The surface covered by this nanobody lay around the active-site loop of a thioredoxin from Halobacteria. It took in an exposed tryptophan, a neighbouring loop with accessible backbone, and a polar stretch leading into a helix.

Target sequence: MSDSQSDSDLADIRAQKRSELKQKLTEDTEDTEDTGDDTTNNEATTAKTPTDPIHITSADEFNAAVTEHDVVLVDFYADWCGPCQMLEPTVKSLAAETAATVLKVDIDQHQSLAQQYQVRGVPTLLLFNDAETVEQIVGVRDESTLRSLIQQYTQ

Starting nanobody: QVQLVETGGGLVQAGGSLRLSCATSGFTSNIYRRGWYRQAPGKERELVASISRGGSTKYADSVKGRFTISRDNAKNTISLEMNSLKPDDTAVYYCNIYIEGEVYRFNWGQGTQVTVSS

Predicted structure:
Amino acid sequence: MSDSQSDSDLADIRAQKRSELKQKLTEDTEDTEDTGDDTTNNEATTAKTPTDPIHITSADEFNAAVTEHDVVLVDFYADWCGPCQMLEPTVKSLAAETAATVLKVDIDQHQSLAQQYQVRGVPTLLLFNDAETVEQIVGVRDESTLRSLIQQYTQ
Amino acid sequence: QVQLVETGGGLVQAGGSLRLSCATSGFTSNIYRRGWYRQAPGKERELVASISRGGSTKYADSVKGRFTISRDNAKNTISLEMNSLKPDDTAVYYCNIYIEGEVYRFNWGQGTQVTVSS
Repeated sequence: MSDSQSDSDLADIRAQKRSELKQKLTEDTEDTEDTGDDTTNNEATTAKTPTDPIHITSADEFNAAVTEHDVVLVDFYADWCGPCQMLEPTVKSLAAETAATVLKVDIDQHQSLAQQYQVRGVPTLLLFNDAETVEQIVGVRDESTLRSLIQQYTQ
Repeated sequence: QVQLVETGGGLVQAGGSLRLSCATSGFTSNIYRRGWYRQAPGKERELVASISRGGSTKYADSVKGRFTISRDNAKNTISLEMNSLKPDDTAVYYCNIYIEGEVYRFNWGQGTQVTVSS
């Protein structure tokens, strides 16, 4: 069950209520597989990368995700926004196929997050590396463009 | 410069009604969507109601059937008629417009306080 990667103990991933976090983030494991049995060695501190986009339910969840993962792509959207819907399969593919953690933030419910990061409209994507915004992508971009941007911050 | 000014807030008893109004100015004619949002203490600002250029509306579940958004293009106003008010509707209410462009950009007013007491 807990043979997931060096799992947490190398990344200084703090132990959190494992099932509760897993339930919220679905693909994100902080210290939840924190049963101590993984391969502890000199491997890079790598958090488990979720394979599906994470739908943010709070600012605290957002902040934890951008600090816990090395590369995070954030999709600010609204359900009435047609171009935002066009991006949905793209960000799903990126979550499944790249090292980036993908977050989705509904601006109708999380306007304060949008304001905090100076997101002035939808769709807007933010790319985080080491908890800092490194790219802002305004409007729709195709998957290959976004994949290339993510690759620049993943080795 | 885009300006949005909310009026019509105040103190009202539970079960009562209020009508909020938002005067808009200083923009081009390309408003894609108009809305009202609210923020209660300690909570995130959230959508209450919005209306598209074509008249399509969206309402938060908590206000459906009680609130009605409308617009008057000749007066450049956005209105929110609020009926059957509950204490949980207590918040600062902000109007907003989304201006068409490369993205749908939002612009905010200063807010008006609505307080619903029993």

Residues are numbered sequentially along each chain, not by an antibody scheme. All structures and outcomes here were computed, and no affinity was measured.

In the starting model, the binder's CDR3 lay across target residues W80, P83, I107 and V119 to V122, while CDR1 also leaned on W80. The framework and CDR2 met the target's D79, D108, H110 and Q111. Each round changed the parent sequence, meaning the best design up to that point, and was judged against it.

Round 1 made the replacement V103N in CDR3, where the valine had rested against target residues G121, V122 and V138. With this change, predicted binding went down. The variant had no reliable pose, so its contacts could not be read. Asparagine is close to valine in size but polar, and an amide probably paid a cost for leaving water to sit on this nonpolar patch. The parent sequence was kept.

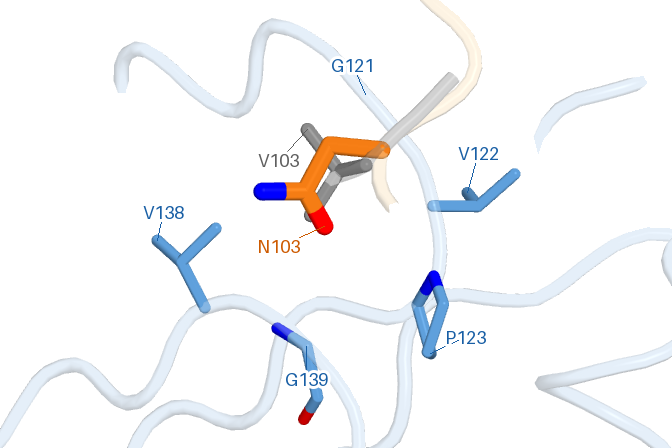
V103N near target G121, V122 and V138, with the old side chain in gray, the new one in orange and target residues in blue. Dashes in these pictures mark polar contacts in a single prediction; the text follows the consensus of the predictions, so the two can differ.

Round 2 tested K58F in CDR2. The lysine had formed salt bridges with the target's D79 and D108. The model indicated impaired binding. The phenylalanine lay instead against target Q16 and S19, far along the sequence from the original site. Removing a positive charge beside two carboxylates likely cost more than the ring recovered, and K58 stayed.

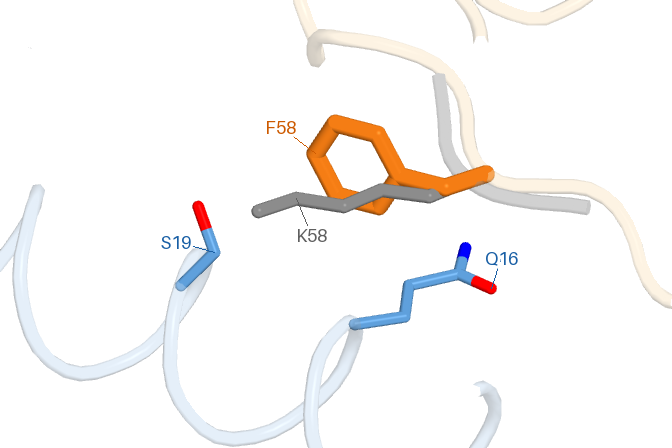
K58F with target Q16 and S19, the old binder laid onto the new pose.

Round 3 combined Y32F and F106L. Binder Y32 had touched target W80, while F106 had packed against I107, V119, R120 and G121 and shared a backbone hydrogen bond with R120. In terms of predicted binding, the pair was a large step backward and was dropped. No trustworthy pose emerged. Leucine may have filled the space of the flat ring poorly, but the loss of the hydroxyl at 32 could not be separated from that effect.

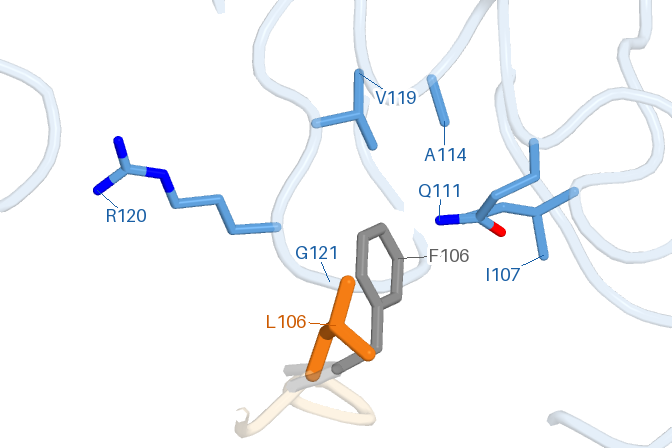
F106L among target I107, V119, R120 and G121.

Round 4 introduced Y98H in CDR3, where the tyrosine had contacted target W80 and I107. The variant was predicted to lose affinity. Histidine still reached W80 but no longer touched I107. Its more polar ring may have been a poorer match for these hydrophobic neighbours, and the parent sequence stood.

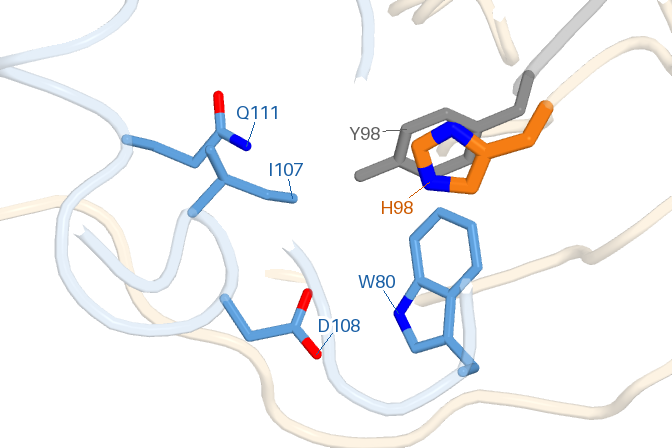
Y98H beside target W80 and I107.

Round 5 tried Y104E. This CDR3 tyrosine had lain against the target's W80, C81 and P83, with its backbone hydrogen-bonded to V122. Once glutamate was in place, computed binding fell sharply. The model could not settle on a pose. A carboxylate offers little surface for packing against tryptophan and proline and is costly to bury, which probably accounted for the loss. The replacement was discarded.

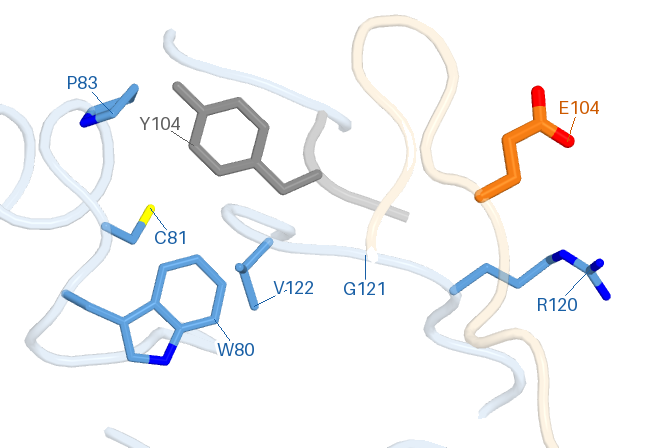
Y104E near target W80, C81, P83 and V122, the variant laid onto the earlier design's pose.

Round 6 returned to the binder's Y98, the residue against target W80 and I107, with Y98V. The model reported improved binding. Valine kept only the W80 contact, while binder F106 now also reached W80 and K58 lost its salt bridge to D108. A small nonpolar residue may have let the nearby rings settle differently. Since valine and histidine both gave up I107, that contact alone could not explain their opposite results. Y98V entered the parent sequence.

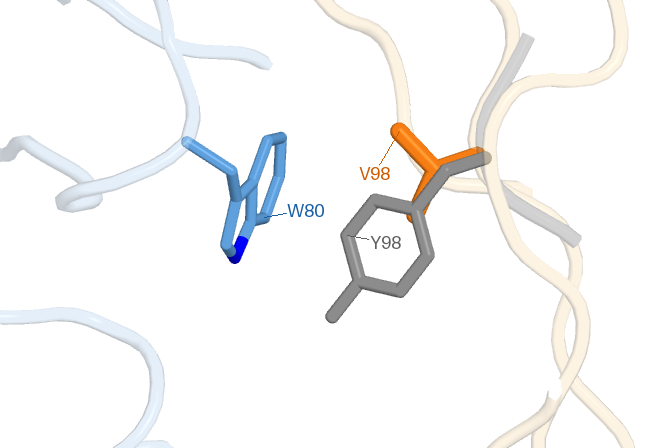
Y98V beside target W80, the old binder laid onto the new pose.

Round 7 paired Y104F with R105Y. Binder Y104 had packed on target W80 and P83 and bonded to the V122 backbone, whereas R105 had only grazed R120, G121 and V138. For predicted binding, the pair was an improvement over the parent sequence. F104 preserved the tyrosine's contacts and Y105 settled against R120 and G121, although F106 lost its packing on R120 to V122. Shedding a hydroxyl at a nonpolar site could have helped, as could removing a positive charge near the target's R120. Neither could be credited alone, and both were carried forward.

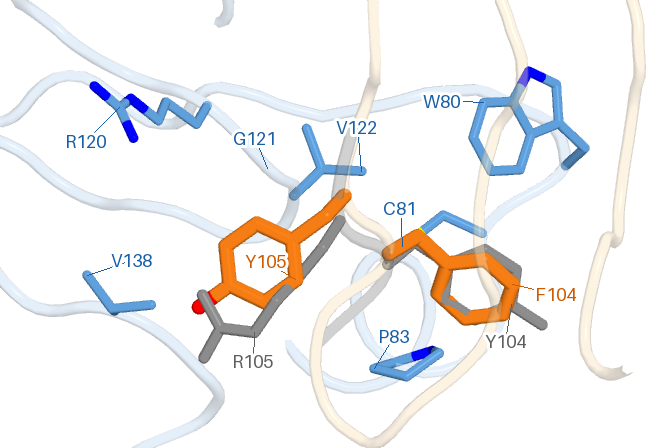
Y104F/R105Y with target W80, P83, R120, G121 and V122.

Round 8 made F106H. In this parent, the phenylalanine had touched target W80, I107 and Q111 and held its backbone hydrogen bond to R120. The variant was predicted to lose much of its affinity, and it could not be placed on the target with confidence. Histidine retains a flat ring but is smaller and more polar, so the site seemed to need hydrophobic bulk as well as shape. F106 was retained.

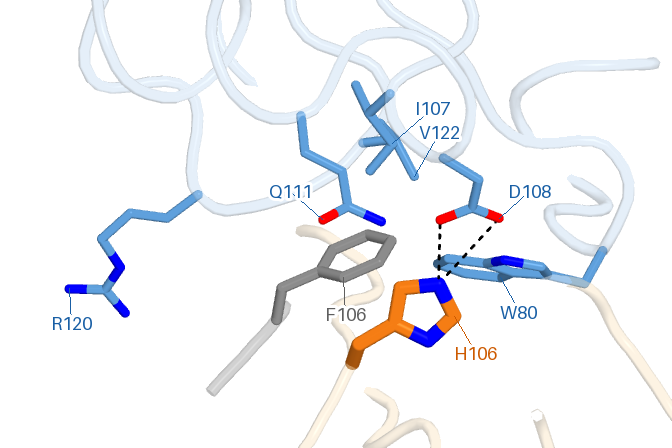
F106H among target W80, I107, Q111 and R120.

Round 9 tested Y105L, replacing the ring that had rested on target R120 and G121. With leucine there, predicted binding stayed about flat. The new side chain only brushed those two residues, which suggested that close aromatic packing at 105 contributed little. Both side chains are uncharged, so this did not test the idea of repulsion from R120. The parent sequence kept Y105.

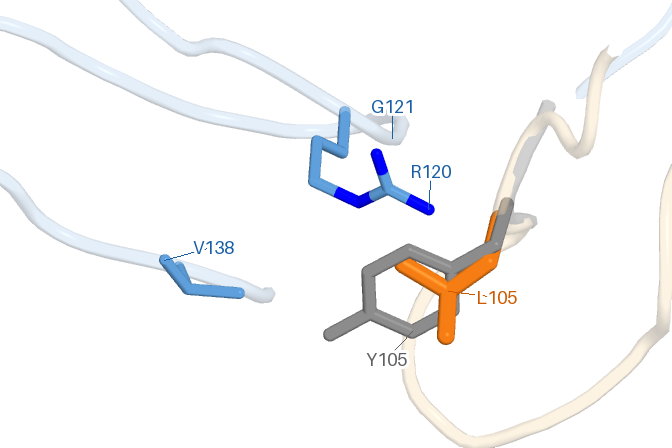
Y105L beside target R120 and G121.

Round 10 introduced F104H, where the phenylalanine had packed on target W80 and P83 and made the backbone bond to V122. The model gave severely impaired binding. Yet histidine kept all of these contacts and added C81. Elsewhere, binder F106 regained R120 and G121, and E44 took over from R45 in hydrogen bonding to target S112. The contacts did not explain so large a loss, though burying polar ring nitrogens on a nonpolar surface was a plausible cause. The variant was set aside.

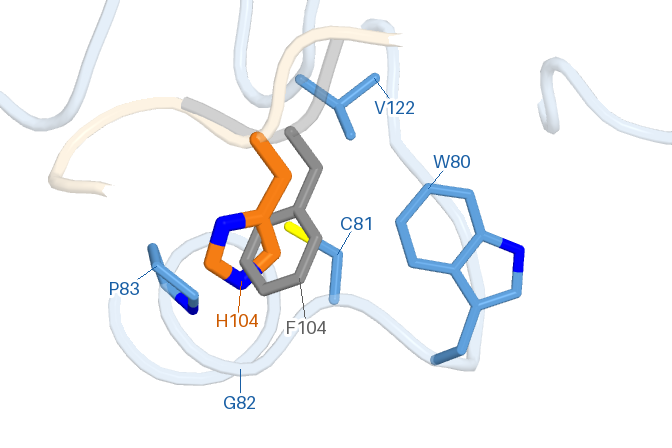
F104H with target W80, C81, P83 and V122.

Round 11 combined R33H in CDR1 with E102I in CDR3. Binder R33 had packed on target W80 and, in this parent, formed a salt bridge with D108, while E102 had lightly touched P83 and P123. In modelled binding, this was a step backward and was not kept. H33 packed on and hydrogen-bonded to W80 but lacked the salt bridge, and I102 only skimmed P83. Binder L47 gained packing on D108, and V103 slipped off V122. The missing charge pair was a reasonable suspect, although the two replacements were not tested apart.

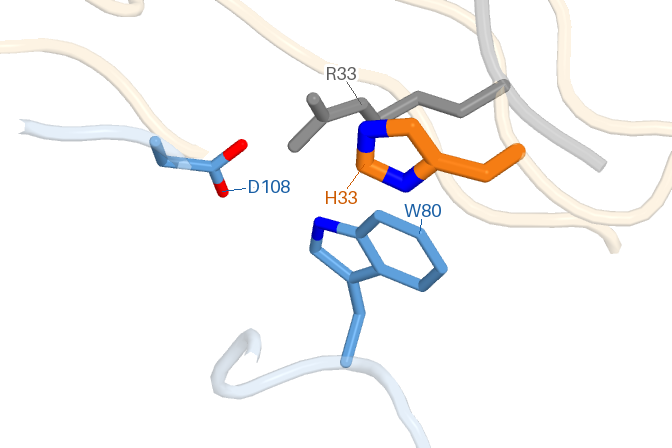
R33H beside target W80 and D108.

Round 12 tried V103H/F106R. The valine had contacted target G121, V122 and V138, and the phenylalanine had contacted W80, I107, Q111 and the R120 backbone. The variant was expected to lose a great deal of affinity, and no dependable pose was found. Both changes put polar groups at hydrophobic contacts, and the arginine would also have brought a positive charge near target R120. Either could have been responsible, and neither was adopted.

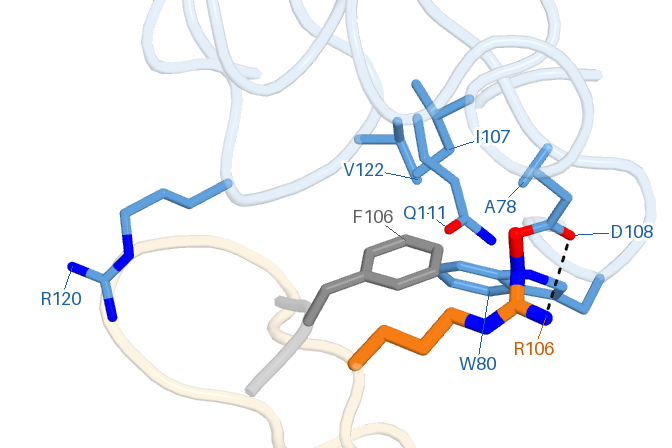
F106R among target W80, I107, Q111 and R120.

Round 13 made F104A, removing the ring that had covered target W80 and P83 beside the backbone bond to V122. With alanine, computed binding went down. A104 kept that bond and still touched W80, but it fell short of P83, and binder V103 lost contact with V122. The decline was milder than those seen with histidine or glutamate, suggesting that leaving this site underfilled cost less than filling it with a strongly polar group. F104 stayed.

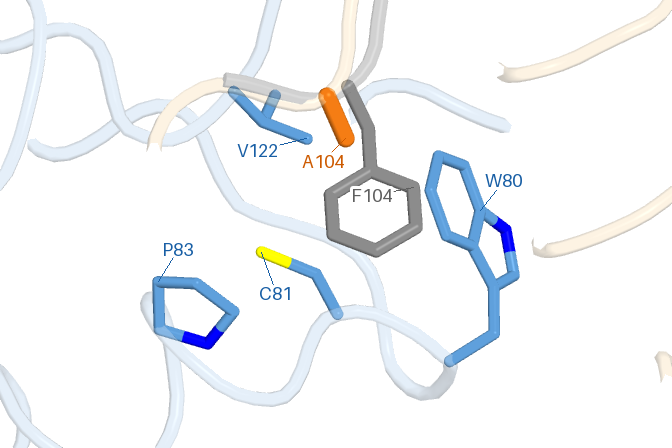
F104A with target W80, P83 and V122.

Round 14 paired R33P with Y105H. The arginine had engaged target W80 and D108, and the tyrosine had lain on R120 and G121. The prediction was greatly impaired binding. P33 made no lasting target contact, and H105 scarcely reached R120 and G121. Binder Y32 left W80 as R34 moved onto it, while F106 picked up V119 and R120. Proline may have distorted CDR1 as well as removing the salt bridge. Loose contact at 105 had been tolerated with leucine, but histidine's polarity could still have contributed. Both changes were dropped.

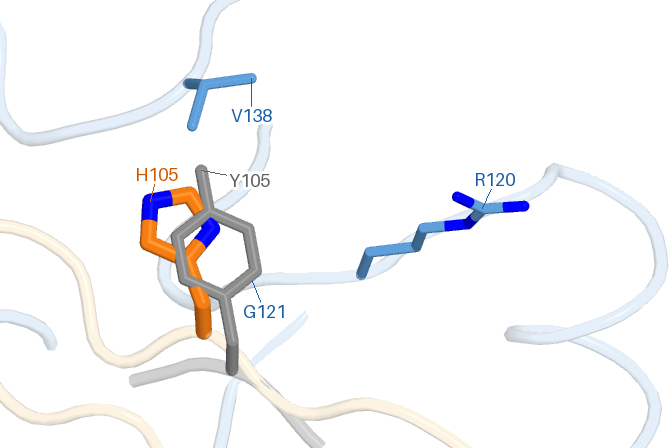
Y105H near target R120 and G121.

Round 15 tested V98Y, restoring the original residue where valine had touched target W80. In predicted binding, this was a gain over the parent sequence. Y98 likewise packed on W80, and the differences lay around it. Binder K58 regained its salt bridge to D108 as R33 lost its own, L47 packed on D108, F106 traded W80 for A114, and V103 lost V122. The preference at 98 had thus reversed since round 6. It may have depended on the new residues at 104 and 105, or partly reflected variation between predictions. Y98 was carried forward.

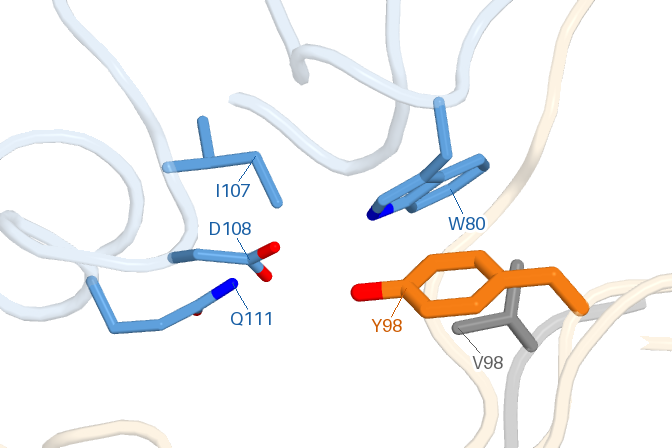
V98Y with target W80, I107 and D108.

Round 16 introduced Y32W in CDR1, where the tyrosine had leaned on target W80. The variant was predicted to keep roughly the affinity of the parent sequence. Tryptophan made the same contact and found no new partner, so its larger ring apparently added nothing useful. Y32 remained.

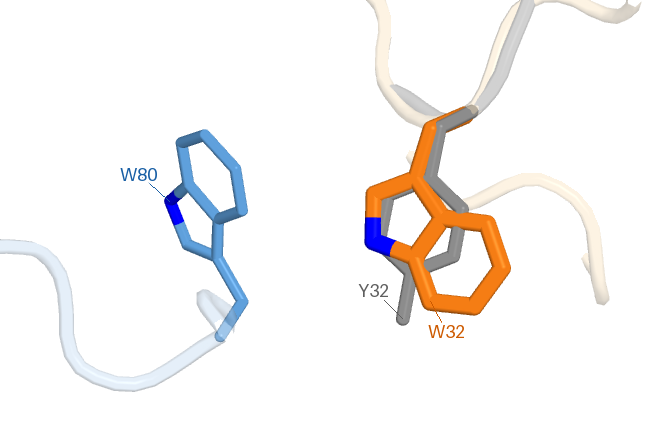
Y32W beside target W80, the old binder laid onto the new pose.

Round 17 made F106K. The phenylalanine had been nested among target I107, A114 and V119 to V122, with its backbone bonded to R120. When lysine took its place, predicted binding dropped steeply, and no credible pose remained. A flexible, charged chain probably could not stand in for a ring in this largely nonpolar hollow next to R120. The parent sequence was unchanged.

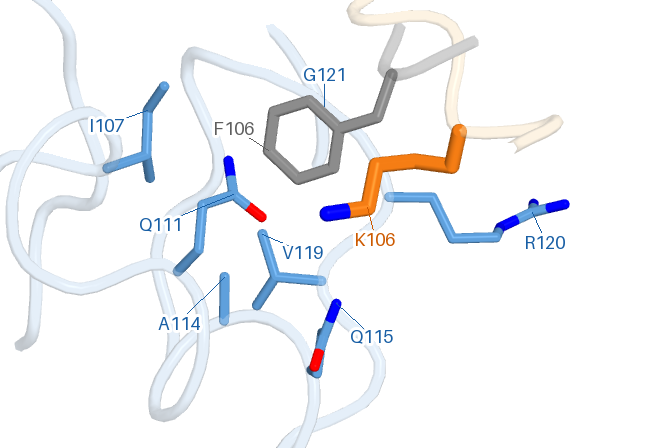
F106K among target I107, A114, V119, R120 and G121, the variant laid onto the earlier design's pose.

The best design overall was the one from round 15, which differed from the start only by Y104F/R105Y. Its interface was modelled with confidence, and its predicted binding was far better than that of the starting nanobody.

Final nanobody: QVQLVETGGGLVQAGGSLRLSCATSGFTSNIYRRGWYRQAPGKERELVASISRGGSTKYADSVKGRFTISRDNAKNTISLEMNSLKPDDTAVYYCNIYIEGEVFYFNWGQGTQVTVSS

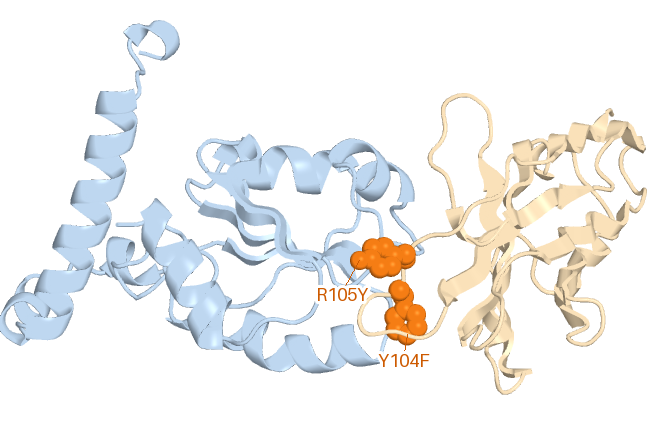
The final complex, with the target in pale blue, the binder in pale orange and the side chains that differ from the start as orange spheres.

Taken together, the predictions favored a hydrophobic CDR3 whose backbone paired with target V122 and R120 through binder positions 104 and 106. Position 104 called for a phenylalanine or tyrosine ring over W80 and P83, with phenylalanine in the best design. Position 106 called for phenylalanine against I107, A114 and V119 to V122, since every variant that replaced it fared far worse. Position 103 suited a nonpolar valine against G121 and V138.

Around this core, the models accepted tyrosine or leucine at 105 and tyrosine or tryptophan at 32. They preferred tyrosine or valine at 98, apparently depending on the rest of the loop. They also favored keeping K58 near target D108 and, on less direct evidence, R33 beside W80. Framework residues Y37, E44, R45, L47 and W108 met target D108, Q111 and S112 but were never varied. The changes to avoid, by these predictions, were charged or strongly polar side chains at 103, 104 and 106, histidine at 98, stripping the ring from 104, and trading away the positive charge at 58.